# Shaping a helical minibinder against a bacterial sulfurtransferase

The surface that the binder covered on this bacterial sulfurtransferase was a helical patch rich in tryptophan and tyrosine, bordered by loops bearing charged side chains. The binder was a helical protein of 70 residues.

Target sequence: DLVVVESDEDVLLYETGHIPGAVKIDWHTDLNDPDQRDYIDGEAFAELLGSKGIGRETTVVVYGDKNNWWAAYALWVFSLFGHEDVRLLDGGRAKWIAEDRALTTDETVVTPAEYPVVDRIDTEIRAYKDD

Starting binder sequence: LRELIEFARYLVERGDALSYYLAKMFLRMAEREERELEREGSPEARRELREIRELKRMLRRAIREWERNN

This is the structural model for those sequences.
Amino acid sequence: DLVVVESDEDVLLYETGHIPGAVKIDWHTDLNDPDQRDYIDGEAFAELLGSKGIGRETTVVVYGDKNNWWAAYALWVFSLFGHEDVRLLDGGRAKWIAEDRALTTDETVVTPAEYPVVDRIDTEIRAYKDD
Amino acid sequence: LRELIEFARYLVERGDALSYYLAKMFLRMAEREERELEREGSPEARRELREIRELKRMLRRAIREWERNN
Repeated sequence: DLVVVESDEDVLLYETGHIPGAVKIDWHTDLNDPDQRDYIDGEAFAELLGSKGIGRETTVVVYGDKNNWWAAYALWVFSLFGHEDVRLLDGGRAKWIAEDRALTTDETVVTPAEYPVVDRIDTEIRAYKDD
Repeated sequence: LRELIEFARYLVERGDALSYYLAKMFLRMAEREERELEREGSPEARRELREIRELKRMLRRAIREWERNN
């Protein structure tokens, strides 16, 4: 069970071409709560991931523009809720394109999953690999 | 990169533990990017270096302010 996620600084990029099957997560609007000026909470996180077809056991691979900066932010957010198997696509969107690999503009068909609501782990963050 | 600098300003304003940990992660990423840009040496890389260094200053500010209070 694997889901590929595109998370970009330039939010228009997903629609111009994405890895076939990739779903979009917007670092700003999806992973933050602008009304509370806070990071996403557990209820919103569960709803978001479920709507993208991601369950608690799903392997998630995240990529994006700008050397995976916002993809790395997404990994950090996933860790706040203890999602164990989340990874970065090496080289991000730029490498995928440079290697002339497949892109599509087709709408990704998503089968919603159930994601449990868990509390955000605000006080114990394990270090993430720099690689 | 301007989005990242604005986000770093937000981290300074929050001043909480989560923002501190995120700032540390982003600082490591910025240091890595800085080294890559220094090796490249192009005019475009020099412009990006100025922005990366501004980002680093904001991230360090967020880190220092939290550590001073905690």

All structures and binding outcomes here were predicted from models of the interface, and none was measured. Each mutant was made from the current lead and compared with it, and edits were carried forward only where stated.

## Phe26 to Ile

Binder Phe26, in the second helix, lay against target Trp69 and Tyr73. With isoleucine there, the design was predicted to bind far more weakly. No reliable bound arrangement emerged, perhaps because a short, branched side chain could not replace a flat ring between aromatic neighbours.

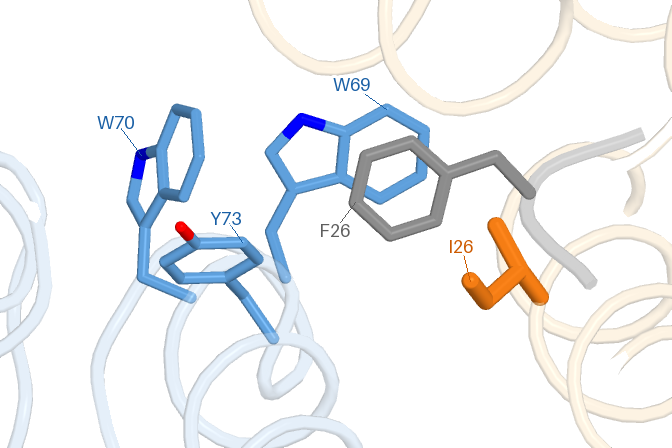
Phe26 to Ile near target Trp69, Trp70 and Tyr73, with the old side chain gray, the new one orange and target residues blue. Here and below, any dashes link polar atoms that lie close in one sampled model; the text goes by what most predictions agree on, which may be fewer bonds.

## Arg28 to Ser

Arg28, also in the binder's second helix, formed a salt bridge with target Asp130. Serine left predicted binding about the same. It made no lasting contact with the target, suggesting that the bridge had contributed little.

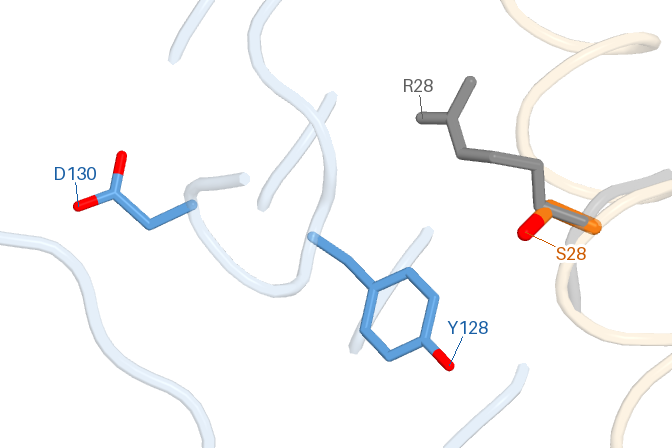
Arg28 to Ser near target Tyr128 and Asp130.

## Tyr10 to Trp

In the binder's first helix, Tyr10 touched target Arg37 and Tyr39 and hydrogen-bonded to the Arg37 backbone. The tryptophan mutant came out ahead in the prediction and became the current lead. Trp10 lost the hydrogen bond but lay across Arg37, Asp38 and Tyr39, so broader coverage of this loop probably outweighed the loss.

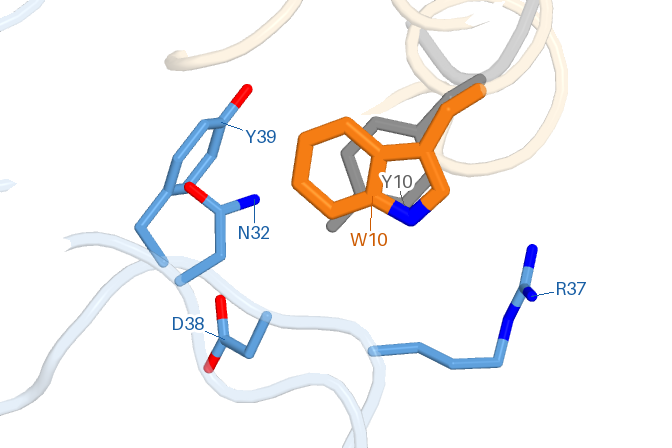
Tyr10 to Trp beside target Arg37, Asp38 and Tyr39.

## Tyr21 to Phe

Binder Tyr21, in the second helix, only grazed target Ile125. The modelled interaction was essentially unchanged with phenylalanine. The new ring had no persistent target partner, and the hydroxyl appeared dispensable.

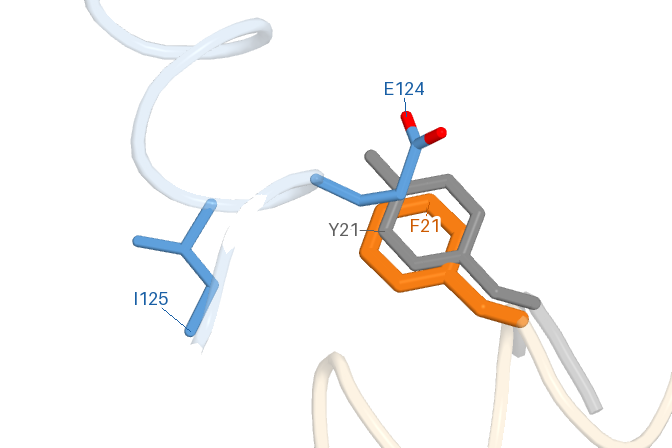
Tyr21 to Phe near target Glu124 and Ile125.

## Arg9 to Val and Leu18 to Ser

Binder Arg9, in the first helix, had no regular target contact, whereas Leu18, in the second, met target Tyr39, Trp76, Arg120 and Asp122. Together the edits were predicted to improve binding, and both entered the current lead.

Val9 stayed clear of the target, and Ser18 touched only Asp122. The binder resettled, bringing its Leu1 against target Trp69 and Trp70 and moving its Glu3 from target Glu9 to Trp27. A smaller residue 18 may have allowed this, but the paired edits could not be credited separately.

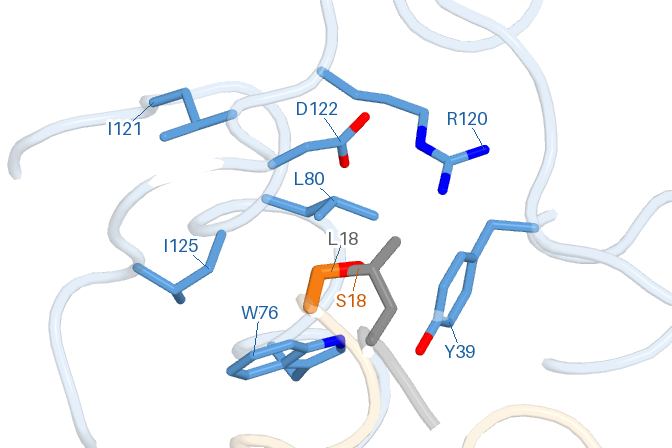
Leu18 to Ser among target Tyr39, Trp76, Arg120 and Asp122.

## Leu22 to Gln

Leu22, in the binder's second helix, nestled among target Tyr39, Tyr73 and Trp76. Glutamine put the design far behind in the prediction. The model gave no dependable placement, plausibly because a polar amide was costly to bury among these rings.

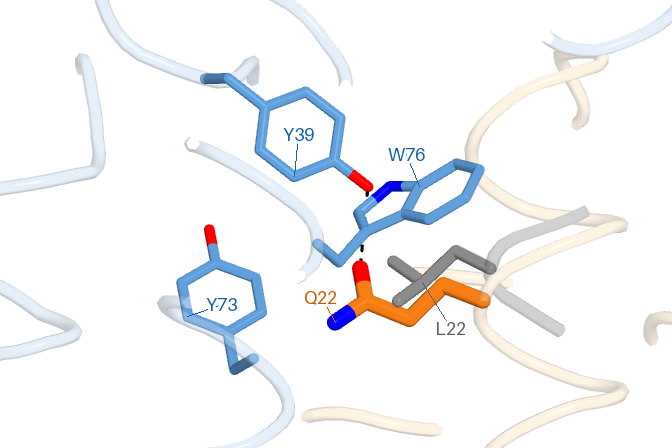
Leu22 to Gln among target Tyr39, Tyr73 and Trp76.

## Phe26 to Tyr

This edit added a hydroxyl to the binder ring that met target Trp69 and Tyr73. The modelled interaction became much weaker. Tyr26 still touched Trp69 and hydrogen-bonded to its backbone, but lost Tyr73, while binder Leu22 lost target Tyr39. Together with the isoleucine result, this suggested a site closely fitted to phenylalanine.

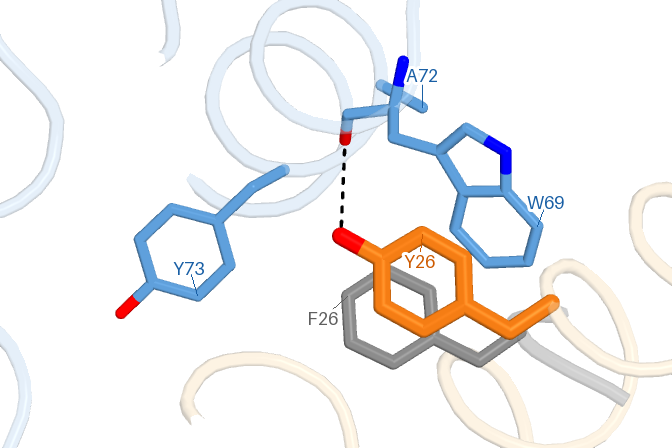
Phe26 to Tyr beside target Trp69, Ala72 and Tyr73.

## Leu11 to Tyr

Binder Leu11, in the first helix, rested against target Tyr39. Tyrosine was predicted to impair binding severely. It kept that contact and hydrogen-bonded to target Asp38, yet binder Leu22 again parted from Tyr39. The larger ring may have disturbed neighbouring packing by more than a hydrogen bond could repay.

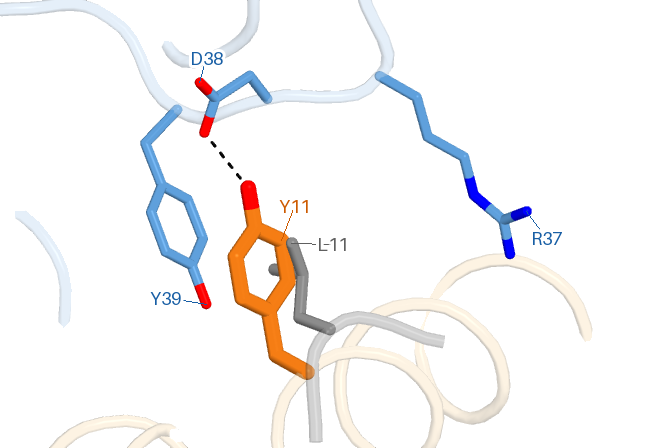
Leu11 to Tyr beside target Arg37, Asp38 and Tyr39.

## Glu3 to Asp and Tyr21 to Glu

In the current lead, binder Glu3 touched target Trp27 from the first helix, and Tyr21 now leaned on target Trp76. The double mutant came out behind in the prediction. Asp3 retained Trp27, but Glu21 only brushed Trp76, and the binder moved, taking Leu1 off target Trp69 and Trp70. Trading a ring for a charge was a plausible cause, though neither edit was isolated.

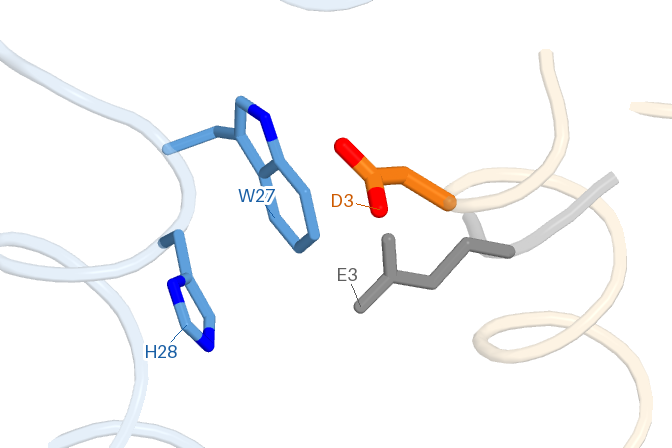
Glu3 to Asp near target Trp27 and His28.

## Arg14 to Leu

Arg14, in the binder's first helix, formed a salt bridge with target Asp38. The leucine mutant was predicted to bind more weakly. Leu14 touched Tyr39 instead, and the binder repositioned, again losing its Leu1 contacts. The charge pair had probably helped hold the helix in place.

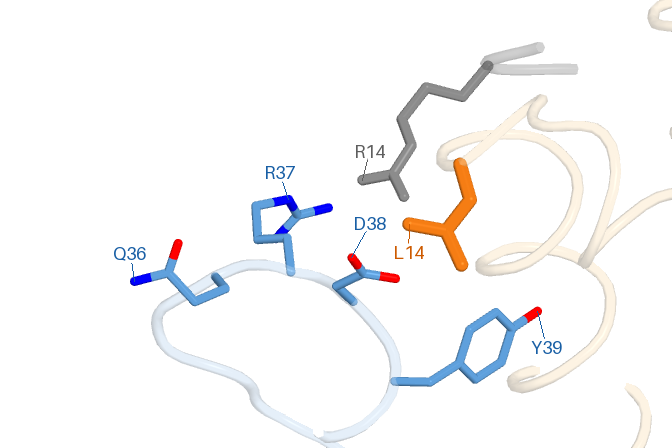
Arg14 to Leu beside target Arg37, Asp38 and Tyr39.

## Glu3 to Asp and Arg28 to Lys

Binder Glu3 lay against target Trp27, while Arg28 by now had no stable target partner. These charge-preserving edits left the prediction about level. Asp3 kept Trp27, and Lys28 remained unengaged. This tolerance pointed toward Glu21 as the likelier liability in the earlier pair.

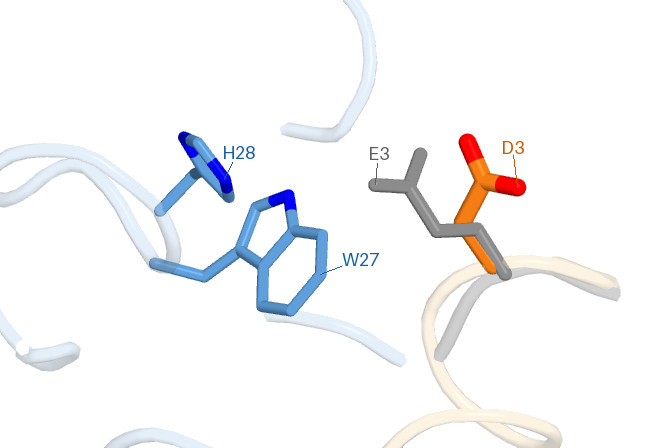
Glu3 to Asp, with target Trp27 and His28 shown.

## Ser18 to Leu

Binder Ser18 touched target Asp122, and this edit restored the original leucine while keeping Val9. The modelled interaction got weaker. Leu18 met target Leu80 instead of Asp122. The reversal supported a contribution from serine to the earlier gain, probably through its small size.

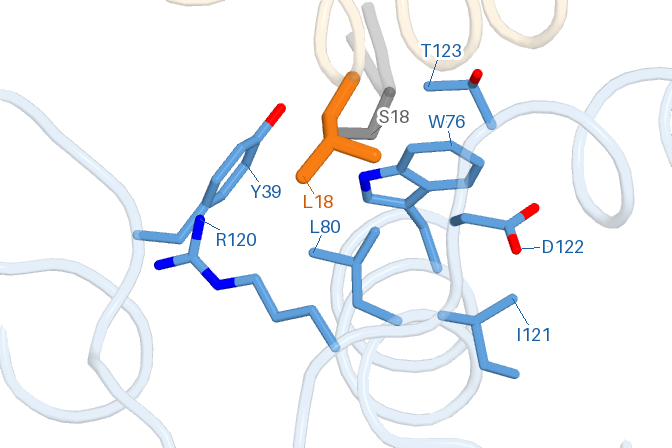
Ser18 to Leu near target Trp76, Leu80 and Asp122.

## Leu4 to Tyr and Arg28 to Asn

Leu4, in the binder's first helix, sat among target Trp27, Trp70 and Tyr73, while Arg28 was unengaged. The mutant fell far behind in the prediction. Tyr4 met target Lys66, Trp69 and Trp70, and binder Phe7 lost target Asn32 and Tyr39. Asn28 made no lasting contact. Since position 28 had tolerated other edits, the bulkier Tyr4 was the more likely cause.

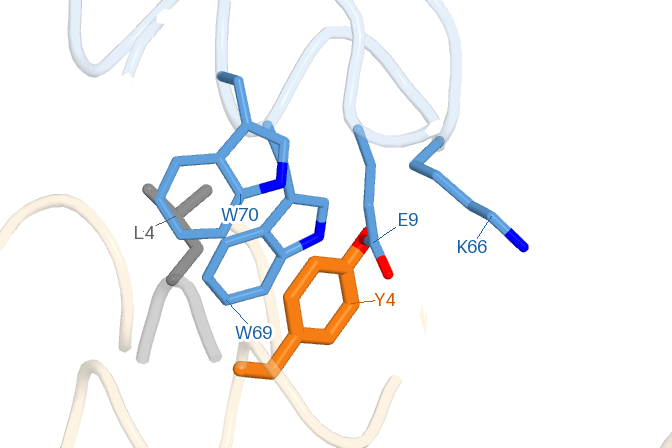
Leu4 to Tyr near target Lys66, Trp69 and Trp70, with the old binder laid onto the new pose.

## Ser18 to Phe

Here a ring replaced the binder serine next to target Asp122. Predicted binding became much weaker. Phe18 reached target Tyr39, Trp76 and Leu80, but the binder was displaced, its Leu1 leaving Trp69 and Trp70 and its Leu4 leaving Trp27. Bulk here apparently gained local contacts at the expense of the overall fit.

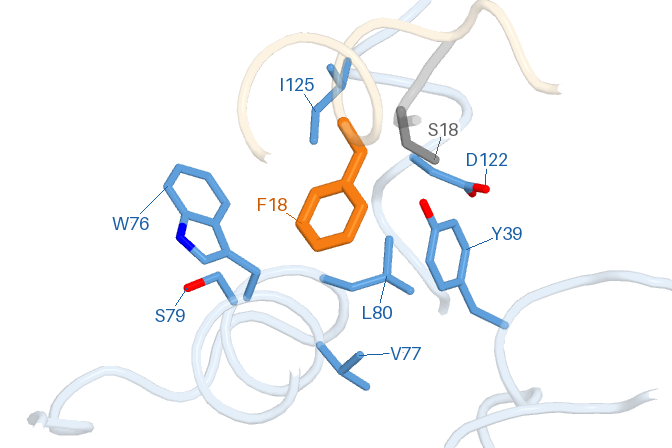
Ser18 to Phe among target Tyr39, Trp76 and Leu80.

## Phe7 to Tyr and Glu33 to Asp

Binder Phe7, in the first helix, touched target Asn32, Arg37, Asp38, Tyr39 and Tyr73. Glu33, in the second, hydrogen-bonded to target Trp69. The pair was predicted to impair binding. Tyr7 hydrogen-bonded to Asn32 and the Asp38 backbone, and Asp33 to Asn67 and Trp69. However, both Tyr7 and binder Leu22 were out of contact with Tyr39. Lost packing may have outweighed the new bonds, though neither edit could be singled out.

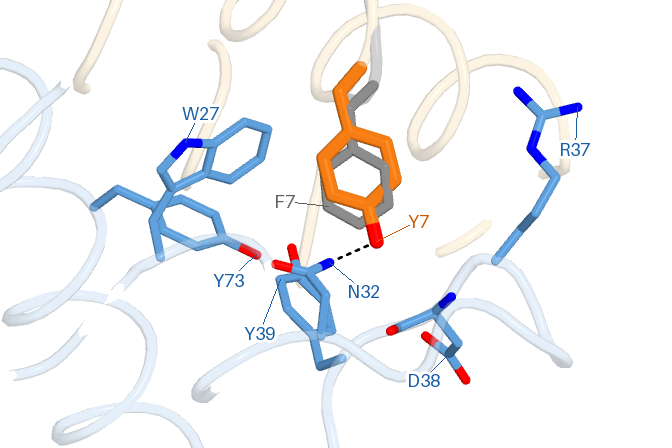
Phe7 to Tyr near target Asn32, Asp38, Tyr39 and Tyr73.

## Leu1 to Met

Leu1, at the binder's amino terminus, lay against target Trp69 and Trp70. The methionine mutant was predicted to bind more tightly and became the current lead. Met1 kept both partners, and binder Leu4 gained Trp69. The flexible, unbranched side chain may have let both residues settle against the rings.

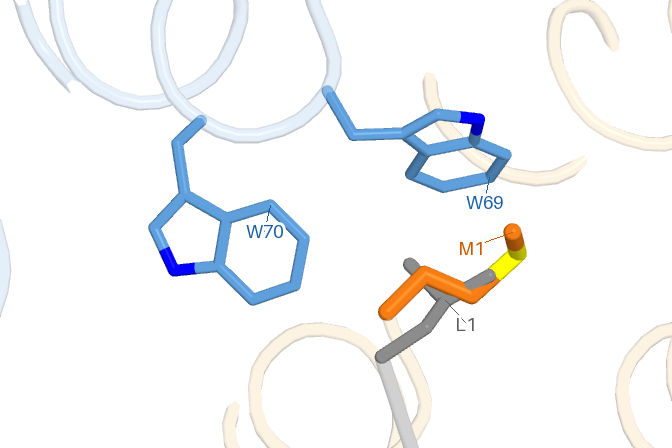
Leu1 to Met beside target Trp69 and Trp70.

## Ser18 to Phe and Tyr21 to Glu

Binder Ser18 now touched target Trp76 and hydrogen-bonded to the Ile121 backbone, while Tyr21 met target Thr123 and Glu124. The double mutant came out far behind in the prediction. Phe18 contacted Tyr39, Trp76, Leu80, Asp122 and Ile125, and Glu21 touched Trp76, but the binder moved and Met1 lost both tryptophans. This resembled the effect of Phe18 alone, although Glu21 may have contributed.

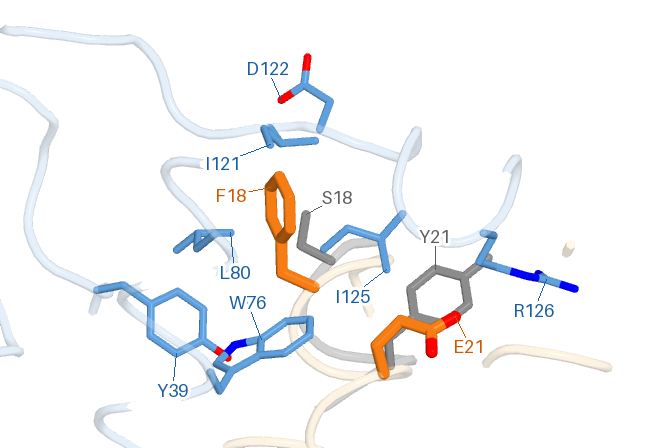
Ser18 to Phe and Tyr21 to Glu near target Tyr39, Trp76, Leu80 and Ile125.

## What the target wants from a binder

The best design carried Leu1 to Met, Arg9 to Val, Tyr10 to Trp and Leu18 to Ser. It was confidently modelled and predicted to bind far more tightly than the starting design.

Final binder sequence: MRELIEFAVWLVERGDASSYYLAKMFLRMAEREERELEREGSPEARRELREIRELKRMLRRAIREWERNN

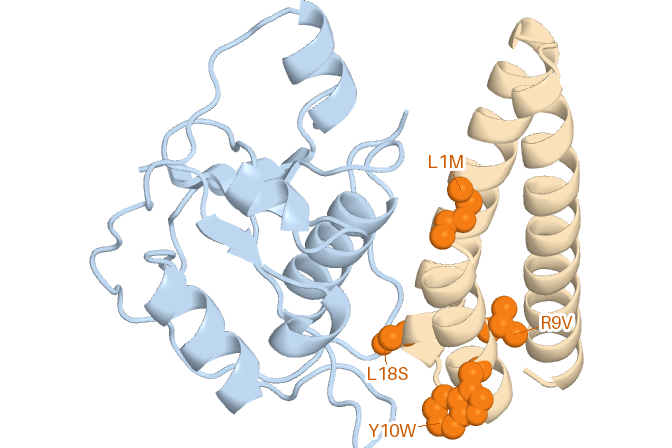
The final complex, with the target pale blue, the binder pale orange and side chains that differ from the start as orange spheres.

The predictions favored closely fitted nonpolar side chains against the target's aromatic patch. Binder Leu22 and Phe26 lay at its centre, between them meeting target Tyr39, Trp69, Tyr73 and Trp76, with Met1 and Leu4 covering Trp69 and Trp70. Along the target loop from Arg37 to Tyr39, they favored a broad ring at binder position 10, leucine at 11, an arginine at 14 to pair with Asp38, and probably phenylalanine at 7. Position 18 did best with a small serine, whereas 28 was tolerant.

The predictions argued against bulk at 18, a polar side chain at 22 and, less certainly, tyrosine at 4 or a negative charge at 21. They also disfavored tyrosine at 11 and 26, where new hydrogen bonds came with lost packing.